Side-chain requirements of a minibinder against a Dyella oxidoreductase

The surface covered by the binder comprises an exposed β-strand, the end of a neighbouring helix and several loops, including the N-terminal segment. It belongs to a molybdopterin-dependent oxidoreductase from Dyella, or possibly one domain of that enzyme. Every structure here is a model, and each effect on binding comes from calculation rather than experiment.

Target sequence: MSASMLADMPHVDVTAAAHDESPSTWRGVSLVDVLLRAGVALDKPLRGRDLALFVRVTASDRYQVVFALSDLDPTLGHSQVLLVDQRNGKPLDKDGPYRLLVPGDKRPARWVRNVAFIDVVDGAAPASP

Starting binder, 78 residues: QPPSENVLYIRFIYPGPDGRPPLQLLLGIDADTGEATYYIYDADRPPPEYEEVSREEYERRLREFEERVREAARRARR

Structure prediction before any mutation:
Amino acid sequence: MSASMLADMPHVDVTAAAHDESPSTWRGVSLVDVLLRAGVALDKPLRGRDLALFVRVTASDRYQVVFALSDLDPTLGHSQVLLVDQRNGKPLDKDGPYRLLVPGDKRPARWVRNVAFIDVVDGAAPASP
Amino acid sequence: QPPSENVLYIRFIYPGPDGRPPLQLLLGIDADTGEATYYIYDADRPPPEYEEVSREEYERRLREFEERVREAARRARR
């Protein structure tokens, strides 16, 4: 398998700005597509227990955010979350190699820099004794 | 041991309700090449460590994990 996993995914360009900065063009892949390639069953509508799964994204400095898996499901929340590696045609430097963009958010609090881990976690409460 | 620096890790973490940690799956993506390396973490083997596995074994174990998630959800609805 010669092609890299991410290189074969559809890439998306999004123009967006963090806080009061001038807009930049960001390039990357959809988080949904990353999860699909990792084997998460987002190729079908989520059902049952899968609705209790969440995605925890962790930066190298331990900053963390979460998304319900159902927020990402195209038939439910359908939130656009990108894993970007380019800004204005150049690889990310200080914020990279990967950053999250969540263009639909009002504030860039979930635009995680220096993404190190993407965890798929069962959010269901333990059964009572 | 997973590759260091410039690797994005995707982990499946499923806390087991039965007193044993679930089998953990780890996918490491090299940021420079985009190539994937597949790992399973087995906490029952001393010393516990990530074991690199084939893509096929990783996918088989992932399907088993997904089945455990679905079975747990069925029990919770009862």
């Amino acid at each position: 398998m010669s092609a890299s996993m991410l290189a074969d995914m559809p890439h998306v360009d999004v123009t967006a700005a963090a806080h009061d900065e001038s807009p930049s063009t960001w390039r990357g892949v959809s988080l949904v597509d990353v999860l699909l390639r990792a084997g998460v069953a987002l190729d079908k509508p989520l059902r049952g227990r899968d609705l209790a799964l969440f995605v925890r994204v962790t930066a190298s400095d331990r900053y963390q955010v979460v998304f319900a898996l159902s927020d990402l499901d195209p038939t439910l929340g359908h939130s656009q979350v990108l894993l970007v590696d380019q800004r204005n045609g150049k690889p990310l430097d200080k914020d990279g190699p990967y950053r999250l963009l969540v263009p639909g958010d009002k504030r860039p609090a979930r635009w995680v820099r220096n993404v190190a881990f993407i965890d798929v976690v069962d959010g269901a409460a333990p059964a009572s004794p | 041991q997973p590759p260091s620096e410039n690797v994005l890790y995707i982990r499946f973490i499923y806390p087991g309700p039965d007193g044993r940690p679930p089998l953990q799956l780890l996918l490491g993506i090299d940021a420079d090449t985009g190539e994937a390396t597949y790992y399973i973490y087995d906490a029952d083997r001393p010393p516990p460590e990530y074991e690199e596995v084939s893509r096929e074994e990783y996918e088989r174990r992932l399907r088993e994990f997904e089945e455990r998630v679905r079975e747990a959800a069925r029990r919770a609805r009862r």

At the outset, the binder's first strand pairs with the target through backbone hydrogen bonds to Ala116, Ile118 and Val120, while its second and third strands meet target Met5. Each round applies three mutations to the working design, the best binder so far, and is judged against it.

The first round, I10H, I13V and R77L, gives a large predicted loss. No reliable bound arrangement emerges, so only the old contacts offer clues. Binder Ile10 lies against target Val34, Ala38 and Ile118, a nonpolar pocket that probably suits histidine poorly. Binder Ile13 also belongs to the pairing strand, whereas Arg77 only grazes the target. The starting design stays.

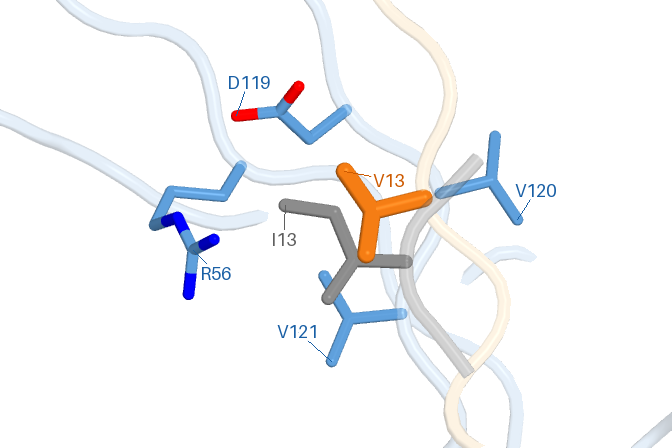
I13V beside target Arg56, Asp119, Val120 and Val121, with the old side chain gray, the new one orange and target residues blue. The close-ups each come from a single predicted structure, whose polar contacts are dashed; a bond that most other predictions lack is treated as absent in the text.

F12Q, A31S and E51N together bring a large predicted gain. On the first strand, binder Phe12 rested on target Ala38, Val40 and Val120. Glutamine keeps the Val40 contact and hydrogen-bonds to the Ala38 backbone, plausibly satisfying a free carbonyl at the helix end. Binder Tyr14 also settles onto target Leu53 and Val120. Binder Ser31 touches target Pro97 and Tyr98 as alanine did, and position 51 makes no lasting contact. All three mutations enter the working design.

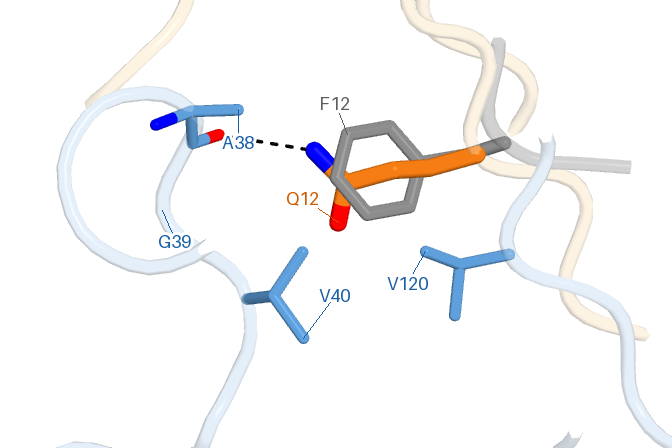
F12Q with target Ala38, Gly39, Val40 and Val120.

A predicted loss follows P3F, Q12H and E64L, and they are dropped. Binder Phe3 reaches target Phe117, and His12 preserves the bond to target Ala38, but binder Tyr14 leaves target Leu53 and Val120. Position 64 stays clear of the interface. The hydrogen bond alone may be insufficient if the neighbouring tyrosine is displaced.

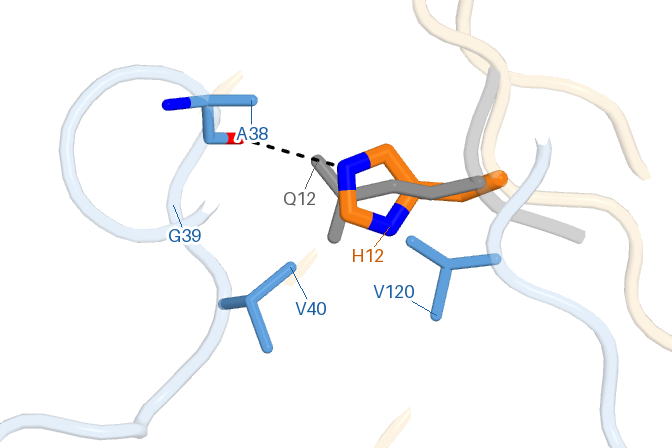
Q12H with target Ala38, Gly39, Val40 and Val120.

The next round combines N6L, Y9L and R77Y, for a large predicted loss. Binder Leu9 keeps the tyrosine's backbone bonds to target Ala116 and Ile118 and still touches Phe117, while positions 6 and 77 form no stable contacts. Leucine may cover Phe117 less well than an aromatic ring, and binder Ser31 loses target Tyr98, but these small differences hardly explain the size of the effect. The set is discarded.

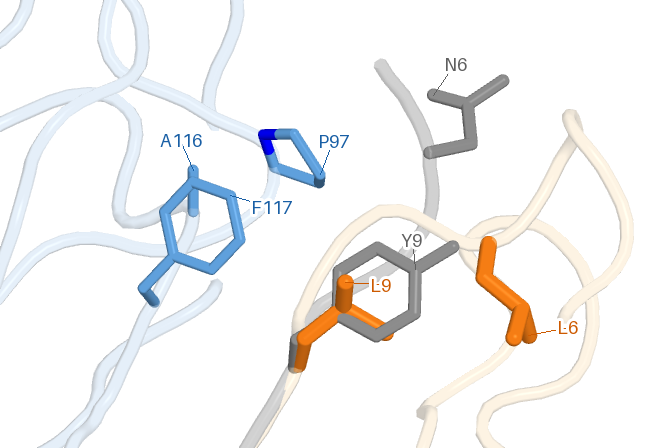
Y9L and N6L near target Pro97, Ala116 and Phe117.

R11Y, I29V and S31N produce a predicted loss and are not retained. Binder Arg11 lies across target Phe117 and forms a salt bridge with Asp119. Tyrosine preserves the strand pairing but gives up both interactions, which may outweigh removing a positive charge near target Arg56. Binder Val29 still meets target Met5 and Leu6, while Asn31 loses target Tyr98.

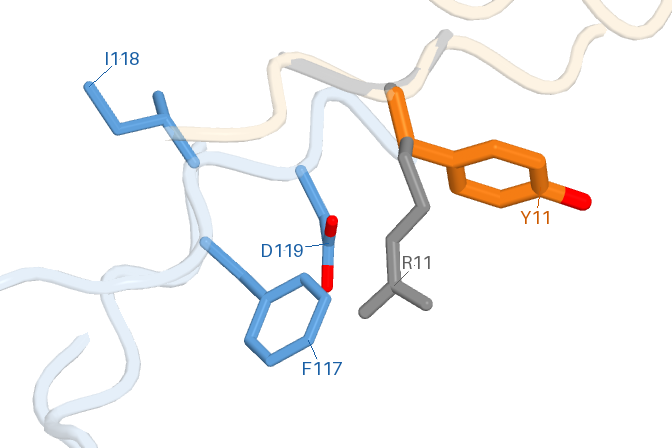
R11Y with target Phe117, Ile118 and Asp119.

With R11I, D32S and G34H, the result is a predicted loss. Binder Ile11 touches target Phe117 and Asp119 but cannot form the salt bridge, and binder Ile13 loses its backbone bond to target Val120. On the third strand, His34 adds hydrogen bonds to target Asp85 and Tyr98, apparently too little to compensate. Position 32 remains out of contact, and the working design stands.

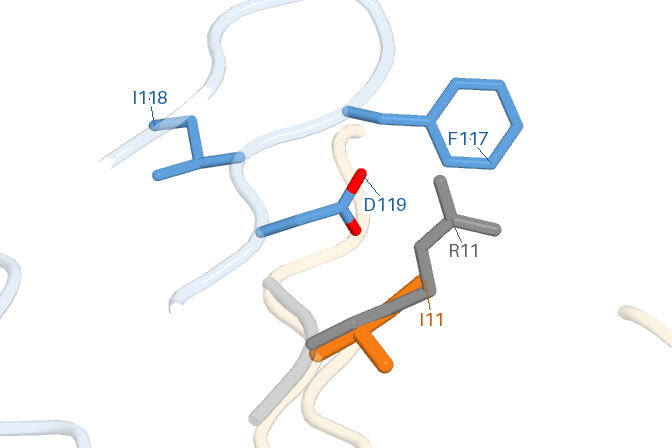
R11I with target Phe117, Ile118 and Asp119.

A large predicted loss accompanies I10G, S31V and R55K, which leave no dependable model of the complex and are rejected. Glycine removes the binder side chain that rested on target Val34, probably leaving a cavity and loosening the strand. Valine replacing serine beside target Pro97 and Tyr98 may contribute, whereas binder Arg55 had only skimmed target Arg37.

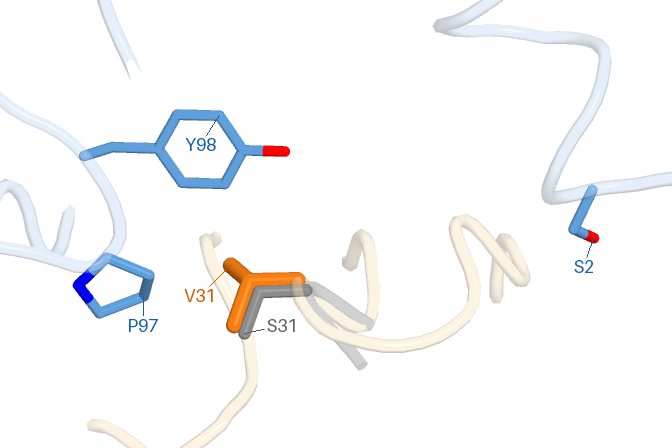
S31V near target Ser2, Pro97 and Tyr98.

E5D, L8E and G34N lead to a large predicted loss, with the binder's placement uncertain. Binder Leu8 sits among target Tyr98, Val115, Ala116 and Ile118, where burying a carboxylate should be costly. This seems the likeliest cause, since binder Glu5 is peripheral, although asparagine might disturb the backbone bond from position 34 to target Met5. None is kept.

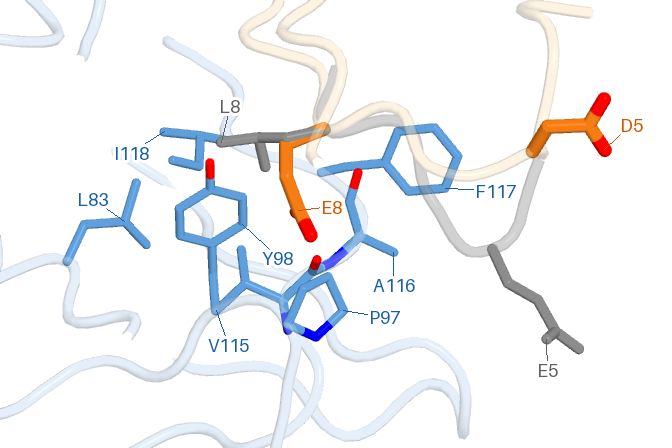
L8E and E5D near target Leu83, Pro97, Tyr98, Val115 and Ile118.

For R11Q, Y14H and L27M, the calculation returns a predicted loss. Binder Gln11 hydrogen-bonds to target Asp119 but lacks arginine's charge and its contact with target Phe117. His14 gives up the tyrosine's hold on target Leu53 and Val120. On the second strand, Met27 adds target Arg37 to the leucine's contacts with Met5 and Ala38, seemingly a poor exchange for these losses. The working design is unchanged.

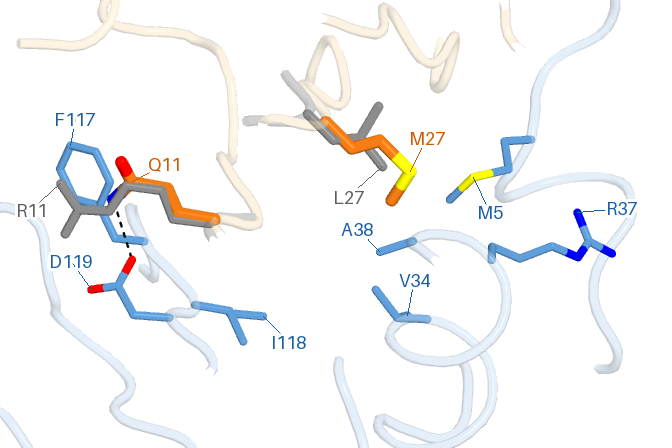
R11Q and L27M with target Met5, Arg37, Ala38, Phe117 and Asp119.

Q1F, P2E and V69A yield a predicted gain and are carried forward. Two lie at the binder's N-terminus and one in its helix. None touches the target consistently before or after mutation, so the contacts do not explain the result.

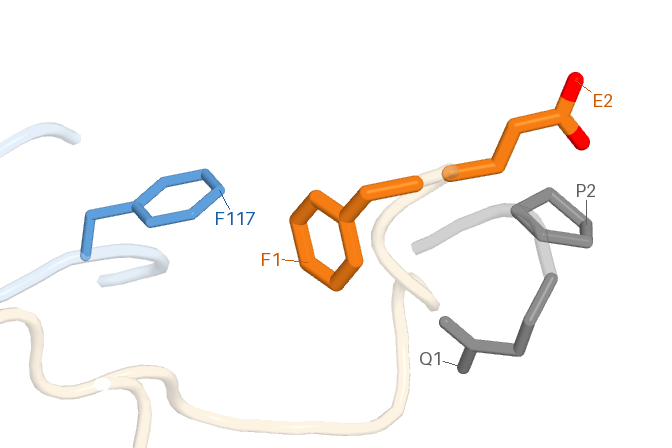
Q1F and P2E near target Phe117, with the old binder superimposed on the new pose.

The combination of Y9S, R11K and L27V incurs a large predicted loss and is set aside. Binder Ser9 maintains the pairing and still touches target Phe117, though with a much smaller side chain. Lys11 keeps its backbone bonds but engages neither target Phe117 nor Asp119, suggesting that positive charge alone cannot replace arginine. The shorter Val27 scarcely reaches target Met5 and Ala38.

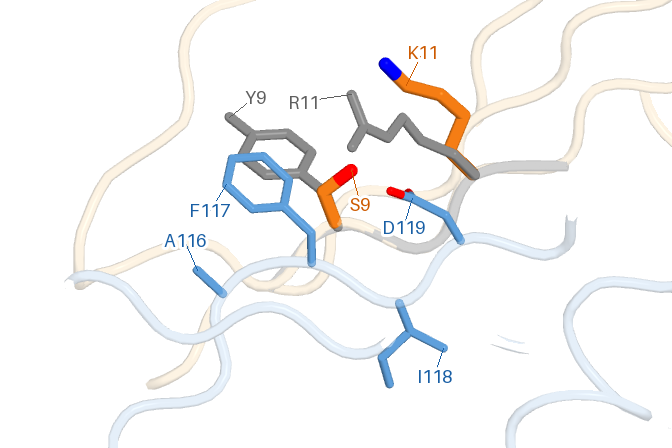
R11K and Y9S along target Ala116, Phe117, Ile118 and Asp119.

Y9G, Q12R and I29L cause a large predicted loss and are not adopted. Binder Gly9 retains its backbone bonds but no longer covers target Phe117, and may make the strand too flexible. Arg12 bonds to the backbone of target Gly39 instead of Ala38, while Leu29 keeps target Met5 and Leu6. Binder Ile10 and Tyr14 lose target Val34 and Val120, respectively, suggesting poorer seating along the strand.

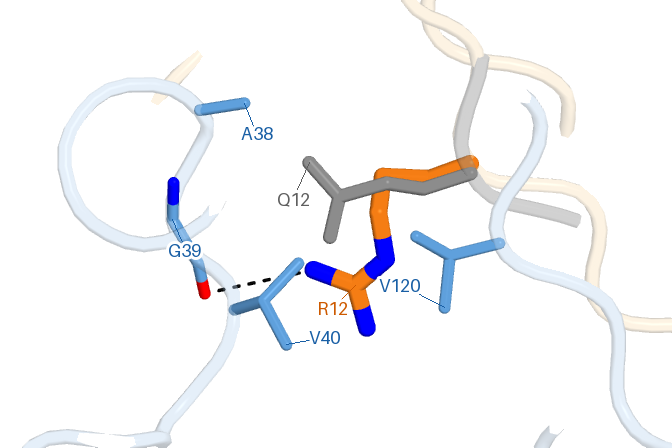
Q12R with target Ala38, Gly39, Val40 and Val120.

A predicted gain comes from N6G, G16Q and A36G, which join the working design. Binder loop positions 6 and 16 make no persistent contacts, and Gly36 only brushes target Met5, on which alanine had rested. Elsewhere, binder Phe1 gains target Phe117 and Ile10 gains target Ala38, while Ile29 loses target Leu6. A subtle repositioning may be responsible, but no single mutation can be credited.

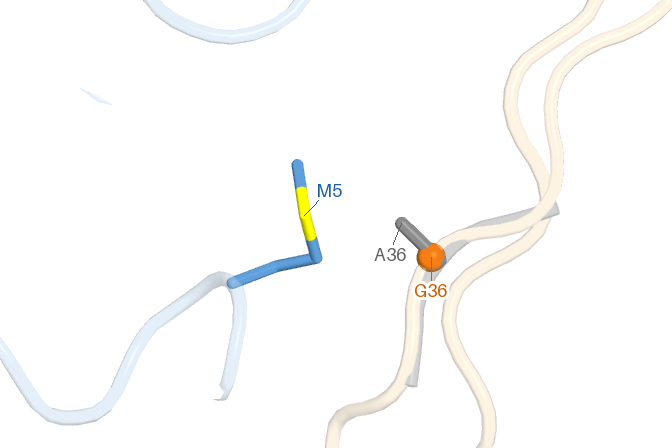
A36G beside target Met5.

R11N, L27Y and E35A register a large predicted loss. Binder Asn11 touches target Asp119 without a salt bridge and leaves Phe117. Tyr27 extends to target Arg37, and its bulk may explain why binder Ile29 loses target Met5. Ala35 gives up the glutamate's contact with target Ser2. The mutations go no further.

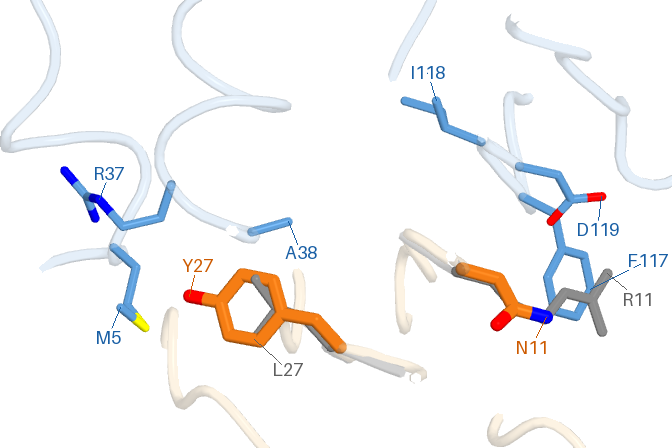
R11N and L27Y with target Met5, Arg37, Ala38, Phe117 and Asp119.

Introducing L8V, R11Q and L62F results in a large predicted loss, so the working design holds. Binder Val8 retains target Tyr98 and Val115 but falls short of Ala116 and Ile118, probably underfilling the pocket. Gln11 again trades the salt bridge to target Asp119 for a hydrogen bond. In the binder's helix, Phe62 makes only glancing contact with target Gly39, against which leucine had fitted.

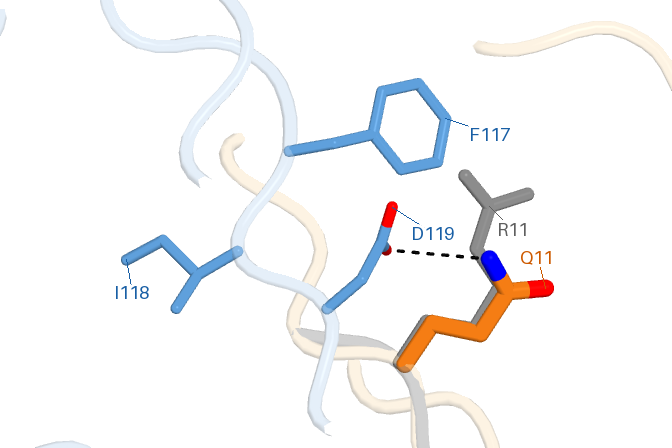
R11Q with target Phe117, Ile118 and Asp119.

Y14R, G36Y and L62G bring a large predicted loss and are rejected. Binder Arg14 abandons target Leu53 and Val120, and Gly62 loses target Gly39. Tyr36 forms hydrogen bonds with target Asp8 and Arg37, but binder Leu27 and Gly34 both lose their hold on target Met5. The bulky ring may wedge the target's N-terminal segment away.

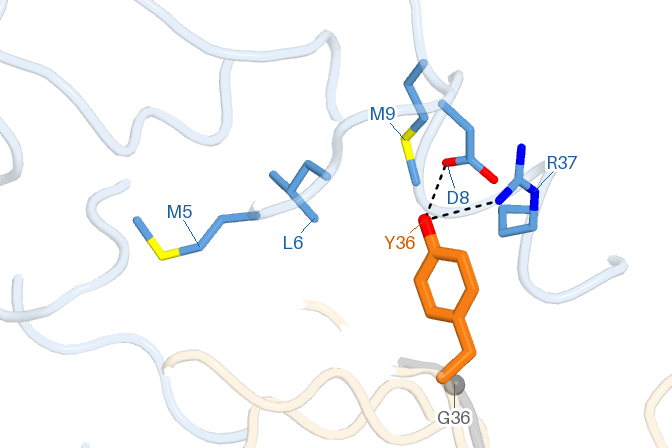
G36Y with target Met5, Leu6, Asp8, Met9 and Arg37.

The best design overall carries Q1F, P2E, N6G, F12Q, G16Q, A31S, A36G, E51N and V69A. It represents a large predicted gain over the start, and its interface is modelled with confidence.

Final sequence: FEPSEGVLYIRQIYPQPDGRPPLQLLLGIDSDTGEGTYYIYDADRPPPEYNEVSREEYERRLREFEERAREAARRARR

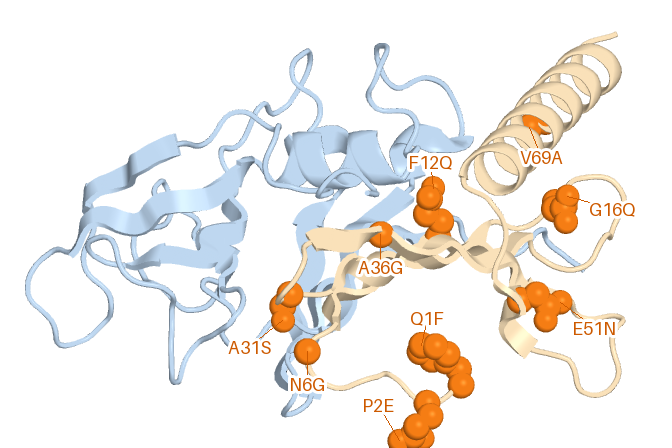
The whole final complex, with the target pale blue, the binder pale orange and side chains that differ from the start as orange spheres.

Because mutations always come in groups, individual preferences remain inferences. The predictions favor a binder strand paired with target Ala116, Ile118 and Val120, with Leu8 and Ile10 filling the adjacent nonpolar pockets and an aromatic Tyr9 over target Phe117. Binder position 11 is best served by arginine, which both covers target Phe117 and forms a salt bridge with Asp119. Glutamine suits position 12, bonding to the target Ala38 backbone, alongside Tyr14 on target Leu53 and Val120. Around target Met5, the models prefer medium-sized aliphatic residues at binder positions 27 and 29 and glycine at 34 and 36, while binder Leu62 fits against target Gly39. They disfavor polar or undersized residues at binder positions 8 and 10, the loss of Arg11 or either tyrosine on the pairing strand, and added bulk that wins peripheral hydrogen bonds at the expense of the backbone pairing.